Minibinder variants against 6-carboxy-5,6,7,8-tetrahydropterin synthase

The surface covered by this 74-residue minibinder spanned two strands, their neighboring loops and a helical stretch of bacterial 6-carboxy-5,6,7,8-tetrahydropterin synthase. All structures and binding outcomes here came from a prediction model, and none was measured.

Target sequence: MFEIEIDRSFSAAHQLRGYNGDCCKLHGHNYKITVTVRSSELDEIGIALDFKKLKAELDALLAEYDHSNLSELADFQAVNPTSENLARTIYRKISEKMNGGTIRVHRVRVGESDHSAVTYFED

Starting binder sequence: GEEEELEREFPYYDEAAIRKREAFVREAERMLRAGEGGSDDPDERRQWRRIIQAFKDYIARFWRLMRYRRRRNQ

Here is the predicted structure of the unmutated complex.
Amino acid sequence: MFEIEIDRSFSAAHQLRGYNGDCCKLHGHNYKITVTVRSSELDEIGIALDFKKLKAELDALLAEYDHSNLSELADFQAVNPTSENLARTIYRKISEKMNGGTIRVHRVRVGESDHSAVTYFED
Amino acid sequence: GEEEELEREFPYYDEAAIRKREAFVREAERMLRAGEGGSDDPDERRQWRRIIQAFKDYIARFWRLMRYRRRRNQ
Repeated sequence: MFEIEIDRSFSAAHQLRGYNGDCCKLHGHNYKITVTVRSSELDEIGIALDFKKLKAELDALLAEYDHSNLSELADFQAVNPTSENLARTIYRKISEKMNGGTIRVHRVRVGESDHSAVTYFED
Repeated sequence: GEEEELEREFPYYDEAAIRKREAFVREAERMLRAGEGGSDDPDERRQWRRIIQAFKDYIARFWRLMRYRRRRNQ
């Protein structure tokens, strides 16, 4: 079994709805996103996963979020863009693009600062 | 060069999406100047100012790319 990992960073703002006293405040973070993918097999040249594809799919996904107000995005109309919801949303979207055969997205970590992060995974 | 680097930064150049970011930045700056909805915590205010500046710089790089493209079309 192999685990393949990449990371990306982006900056974004958000407003959390329904929190009295702070619901109108804008917050900004420099997010660090770490995606871990598992693969059980190597191809004919000894590669478990093409990093170019994983990077491209993650970059395309995060381009919508980068330098934006997450609270205005369609992905976060039904749920607040908390680190938890961001991690789960990214996990599910990147899984739709990458899962197949012996490749499976294992976990997504969202670091909102150097000292705090949320990781989402499904069994 | 700079133009090629900018093209790599904006492979998804949707001008409408950039205009939304501009509107957001204008409102965020207005709120900060007016003292509306801000934090009294100096560290939180510094972080927020850094984020706003990063958005402004990102938007400026997009418009610099558009300027390069307009010159090539002339």

Each mutant was made from and compared with the current lead, initially the starting binder. Residues belong to the binder unless assigned to the target.

With Phe24→Leu and Met31→Ala in helix 2 and Phe55→Asn in helix 3, predicted binding was worse than the current lead's. Phe24 had rested on target Ala13, Leu26 and Asn69, and Phe55 on target Ser11, Ala12, His67 and Ser68, while Met31 was peripheral. Losing both rings plausibly reduced burial, but the mutant could not be placed reliably.

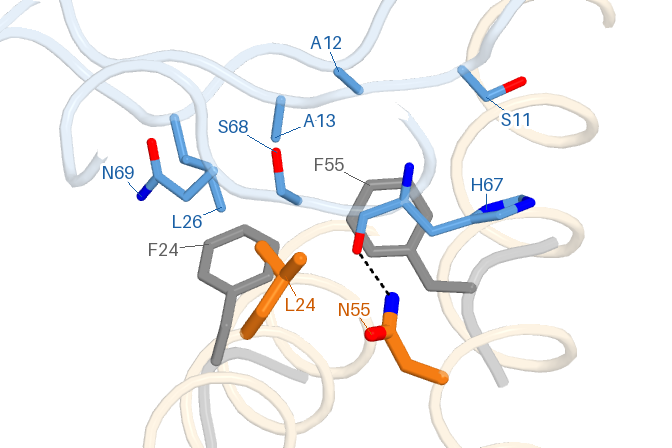
Phe24→Leu and Phe55→Asn near target Ala13, Leu26 and His67, with old side chains gray, new ones orange and target residues blue. Only one of the repeated predictions is pictured each time, with dashes for its possible hydrogen bonds; the text follows the consensus of the predictions, so the two can differ.

Per the model, Tyr58→Asn in helix 3 lowered affinity. The tyrosine had lain against target His67, which a short amide would probably cover poorly, although the new arrangement was uncertain.

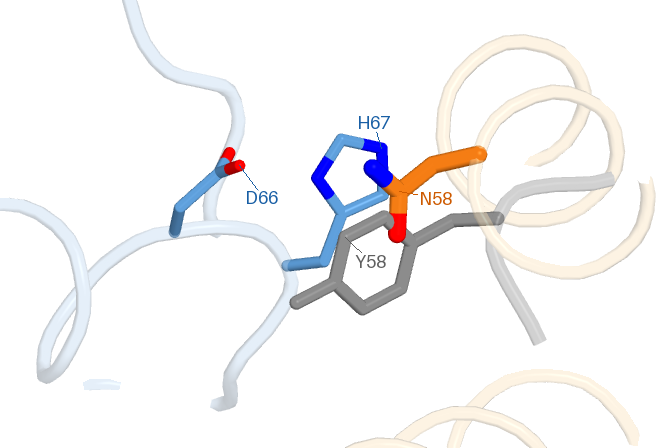
Tyr58→Asn near target Asp66 and His67.

For predicted binding, Tyr12→Asp in a loop with Arg21→Met in helix 2 was harmful. Tyr12 had contacted target Ala60, and Arg21 had hydrogen-bonded to the target backbone at Ala63, Glu64, Asp66 and His67. Methionine's side chain cannot donate such bonds, but no dependable complex emerged and either substitution could have been responsible.

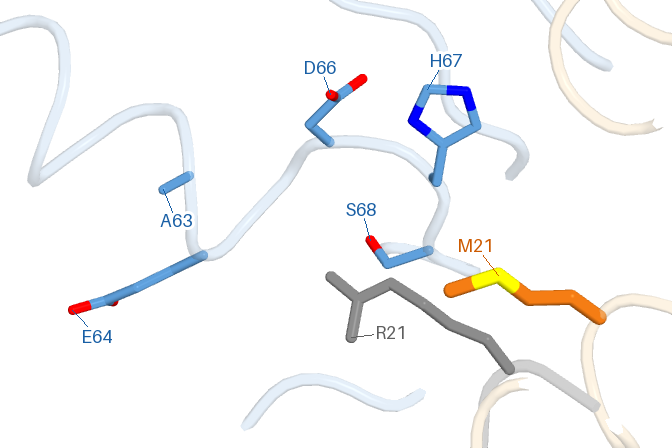
Arg21→Met near target Ala63, Glu64, Asp66 and His67.

The computed affinity of Ile52→Val, in helix 3, came out ahead, making it the current lead. Neither side chain touched the target consistently, suggesting an indirect effect. Elsewhere, Gly38 gained a backbone hydrogen bond with target Leu26, and Asp40 a salt bridge with target Lys25.

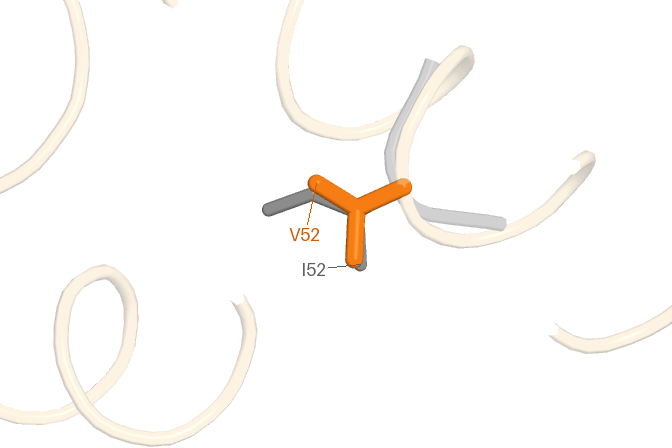
Ile52→Val, with no target residue close enough to draw.

After Arg21→Lys, Gln47→Ile and Tyr58→Leu, modelled binding was greatly reduced. Gln47 in helix 3 had only grazed the target. Lysine probably could not reproduce arginine's spread of hydrogen bonds, nor leucine the ring contact with target His67, though no reliable structure confirmed this.

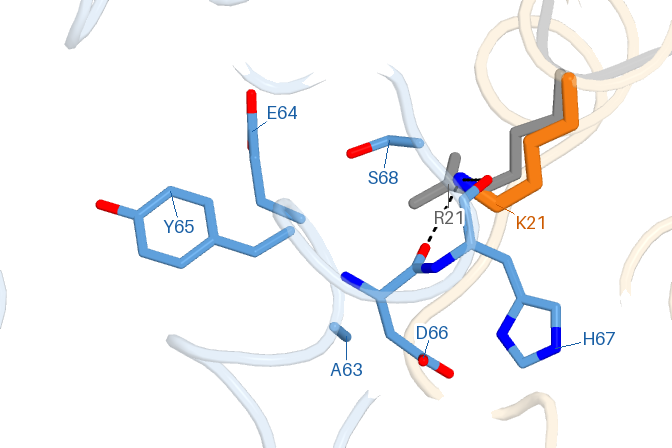
Arg21→Lys near target Ala63 through Ser68.

With Gly38→Val in a loop and Ala54→Asn in helix 3, the target was predicted to be engaged better, and both were kept. Val38 merely brushed target Lys25, and position 54 stayed marginal to target His67. Phe55 gained contact with target Ala13, but the Gly38 hydrogen bond and Asp40 salt bridge disappeared, so the contacts did not readily explain the gain.

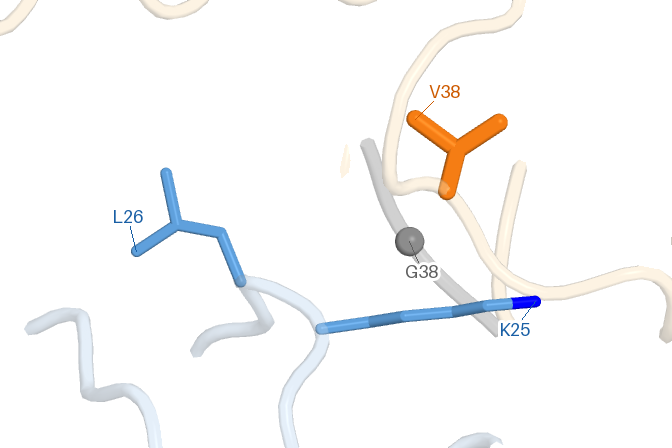
Gly38→Val near target Lys25 and Leu26.

According to the model, Arg21→Asn with Phe55→Leu sharply lowered affinity. No trustworthy placement resulted. Asparagine was presumably too short to span the target backbone as arginine had, and leucine lacked the flat face laid against target His67.

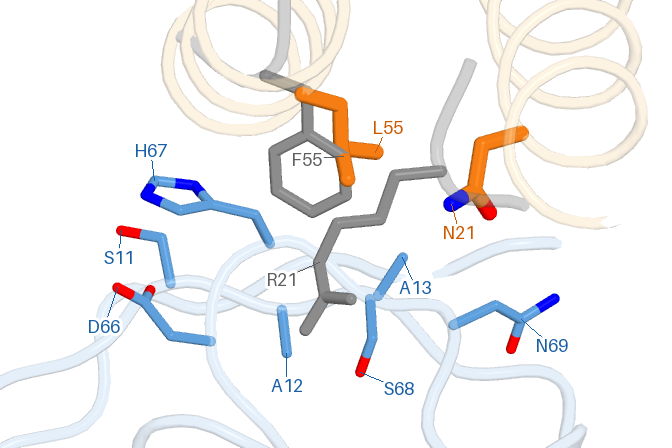
Arg21→Asn and Phe55→Leu near target Ser11, Ala12 and His67.

Trp48→Leu in helix 3 was beneficial for predicted binding and was carried forward. Tryptophan had covered target Ala13, Leu26, His27 and Gly28, whereas leucine kept only Leu26. The smaller side chain may have let its neighbors settle: Ser39 gained a hydrogen bond to target Asp22 and Glu44 met target His27, although Phe55 left target Ala13.

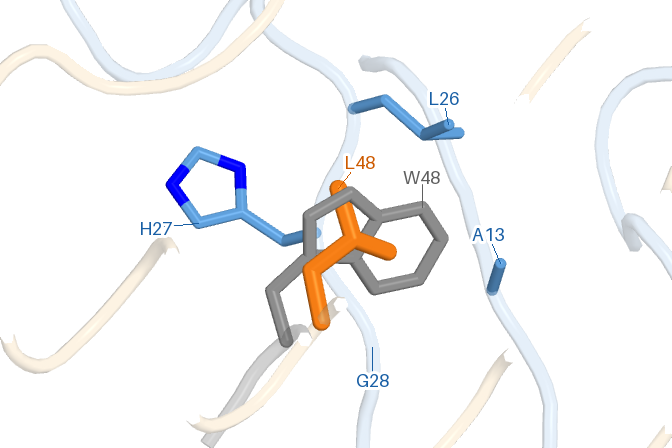
Trp48→Leu near target Ala13, Leu26, His27 and Gly28.

In computed affinity, Ile51→Ser in helix 3 came out about even, and the current lead stayed. Isoleucine had sat against target strand residues Gly28 and His29, which serine scarcely reached, so that packing apparently contributed little.

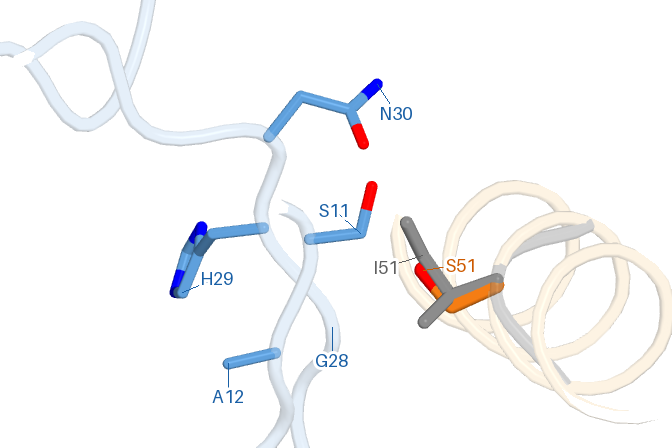
Ile51→Ser near target Gly28 and His29.

Predicted binding after the loop substitution Ser39→Glu was essentially unchanged, and it was not kept. A hydrogen bond to target Asp22 gave way to one with target His27 and packing against target Lys25, while Glu44 lost its contact. These changes may have cancelled out.

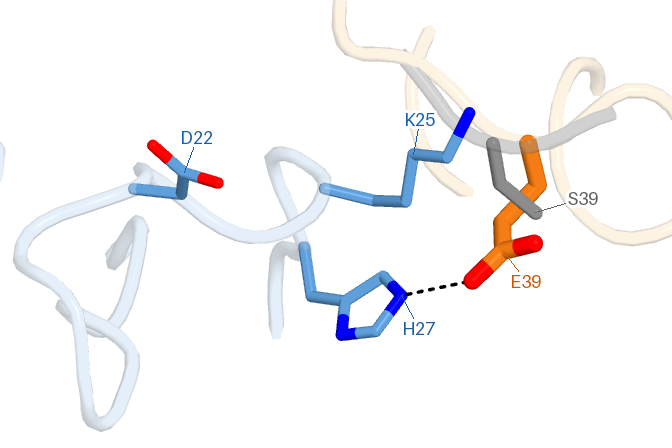
Ser39→Glu near target Asp22, Lys25 and His27.

With Glu44→Arg, Leu48→Met and Phe55→Val in helix 3, modelled engagement was worse than the current lead's. Arg44 hardly met the target, and Met48 added target Ala13 and His27. Val55 retained only target His67, a loss of coverage that may have outweighed the gains.

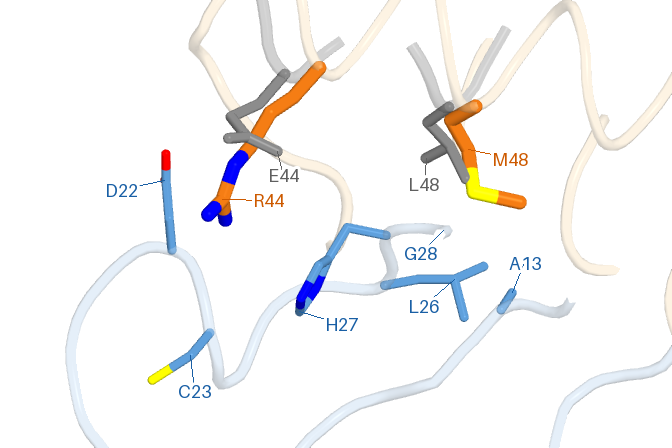
Leu48→Met and Glu44→Arg near target Asp22, Leu26 and His27.

The model indicated that Phe24→Asp with Glu44→Tyr lowered affinity. Asp24 and Tyr44 hydrogen-bonded to the target backbone at Asn69 and Leu26, respectively, but position 24 no longer covered target Ala13 and Leu26. A carboxylate probably suited that nonpolar patch poorly.

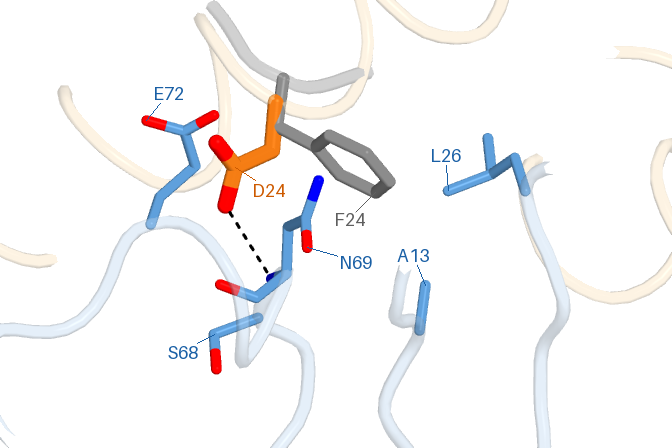
Phe24→Asp near target Ala13, Leu26 and Asn69.

For computed binding, Arg21→Ser with Ser39→Pro was beneficial, and this mutant became the current lead. Of arginine's backbone partners, Ser21 kept only target His67. Pro39 gave up the bond to target Asp22 and leaned on target Lys25 and His27. That packing or a stiffer loop may have compensated, but neither substitution was tested alone.

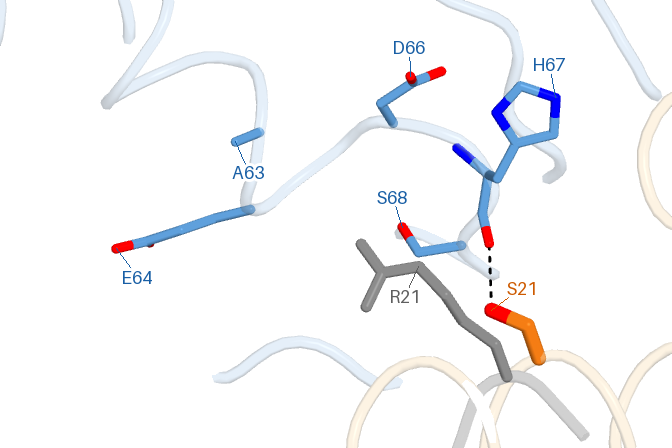
Arg21→Ser near target Ala63, Glu64, Asp66 and His67.

The predicted affinity of the Tyr13→Ile, Ser21→Arg and Asn54→Ser mutant came out ahead, and all three were retained. Loop residue Ile13 reached target Ala63, whereas tyrosine had made no lasting contact. Arg21 restored its backbone network, plausibly helping to offset the loss of hydrogen bonds that Asn54 had by then formed with target Ser11 and His67.

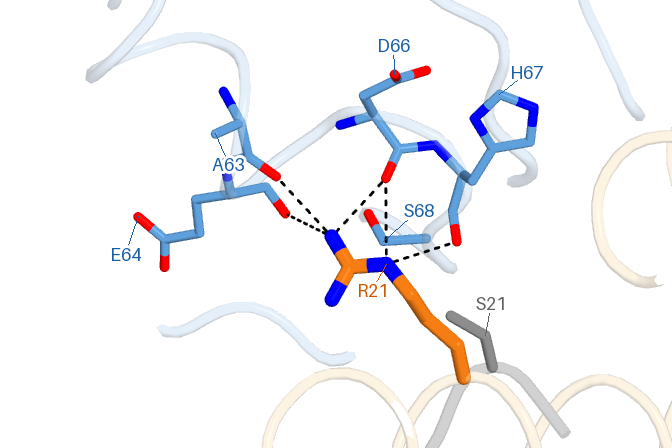
Ser21→Arg near target Ala63, Glu64, Asp66 and His67.

After Ile13→Val and Arg46→Glu, modelled binding was about the same, so the current lead stood. The shorter valine only skimmed target Ala63, and position 46 in helix 3 had no stable contact either way. A hydrogen bond from Gln47 to the backbone of target Gly28 may have balanced the lost packing.

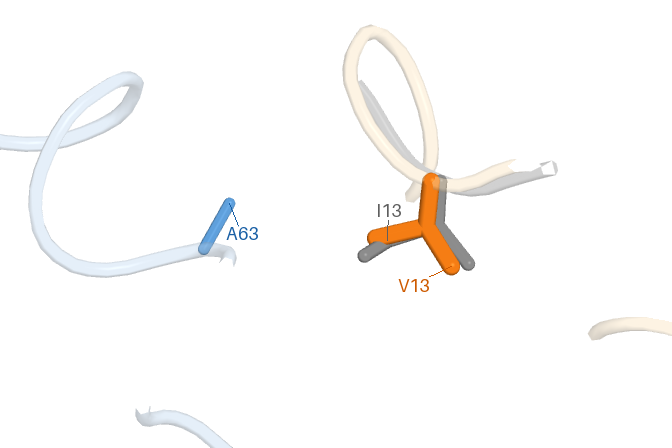
Ile13→Val near target Ala63.

With Glu44→Lys and Phe55→Trp in place, predicted engagement was far worse, although Lys44 formed a salt bridge with target Asp22. Trp55 shifted from target Ser11 and Ala12 toward target Ala13 and Asn69, while Phe24 lost target Ala13 and Leu26. The larger ring seemed to crowd its neighbor off that patch.

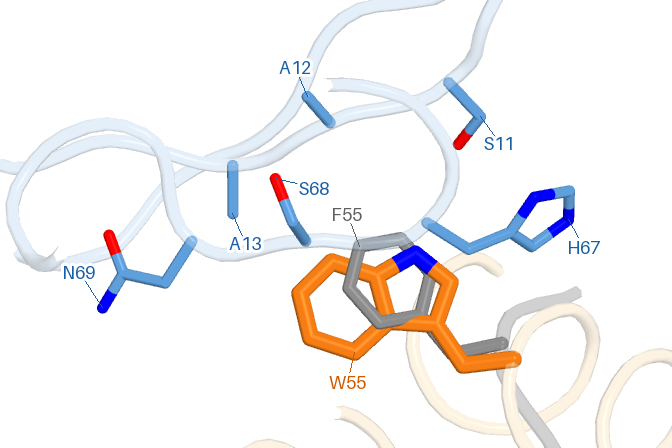
Phe55→Trp near target Ala13, His67, Ser68 and Asn69.

Per the model, Arg21→Tyr with Phe55→Tyr greatly lowered affinity. The binder's position was left uncertain. Tyr21 could hardly have replaced arginine's hydrogen bonds, and an added hydroxyl at position 55 may have lacked room or a partner.

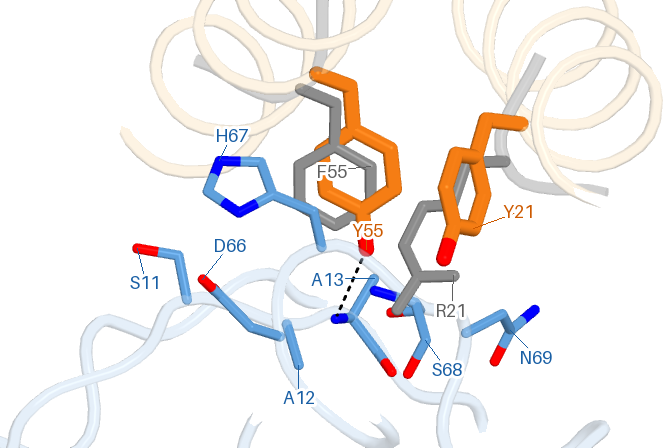
Phe55→Tyr and Arg21→Tyr near target Ser11, Asp66 and His67.

The computed affinity of Ile13→Arg with Phe24→Leu came out behind the current lead's. Arg13 bonded to the target backbone at Ala63 and Asp66, while Arg21 lost target Ala63 and Glu64, suggesting competition between the arginines. Leu24 lay on target Ser68 and Asn69, away from the nonpolar patch.

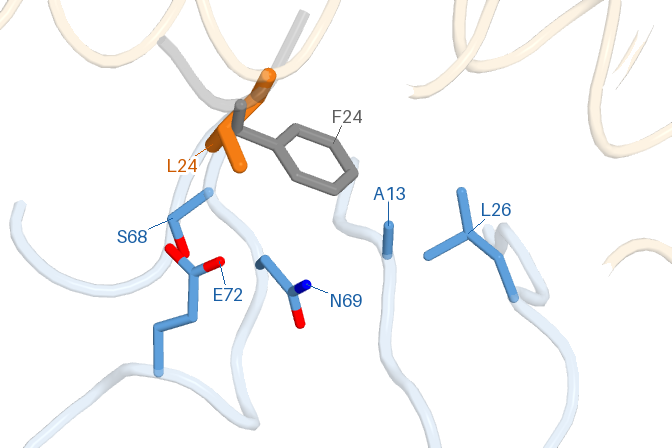
Phe24→Leu near target Ala13, Leu26, Ser68 and Asn69.

The best design overall carried Tyr13→Ile, Gly38→Val, Ser39→Pro, Trp48→Leu, Ile52→Val and Ala54→Ser. It was predicted to bind far better than the starting binder, with a confidently modelled interface.

Final binder sequence: GEEEELEREFPYIDEAAIRKREAFVREAERMLRAGEGVPDDPDERRQLRRIVQSFKDYIARFWRLMRYRRRRNQ

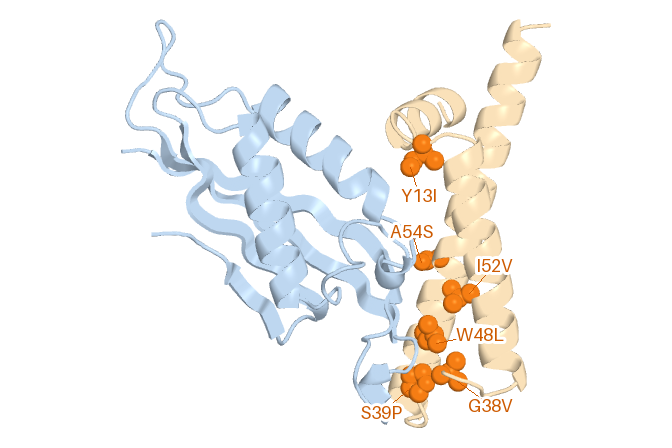
The final complex, with the target pale blue, the binder pale orange and side chains that differ from the start as orange spheres.

The predictions favored an aromatic center: Phe24 over target Ala13 and Leu26, Phe55 between target Ser11 and Ala12 and the target's His67 loop, and Tyr58 against that histidine. Arginine at position 21 suited the target backbone from Ala63 to His67, although serine was tolerated alongside Pro39. Around this center, the favored design had leucine at 48 on target Leu26, valine at 52, Tyr12 and Ile13 against the target helix, and a loop presenting Pro39 to target His27 and Asp40 to target Lys25. Every mutant that replaced Phe24, Phe55 or Tyr58 fared worse, though only Tyr58 was changed alone. The predictions therefore argued against shrinking those rings, making them polar or enlarging position 55, even when new hydrogen bonds or salt bridges formed elsewhere.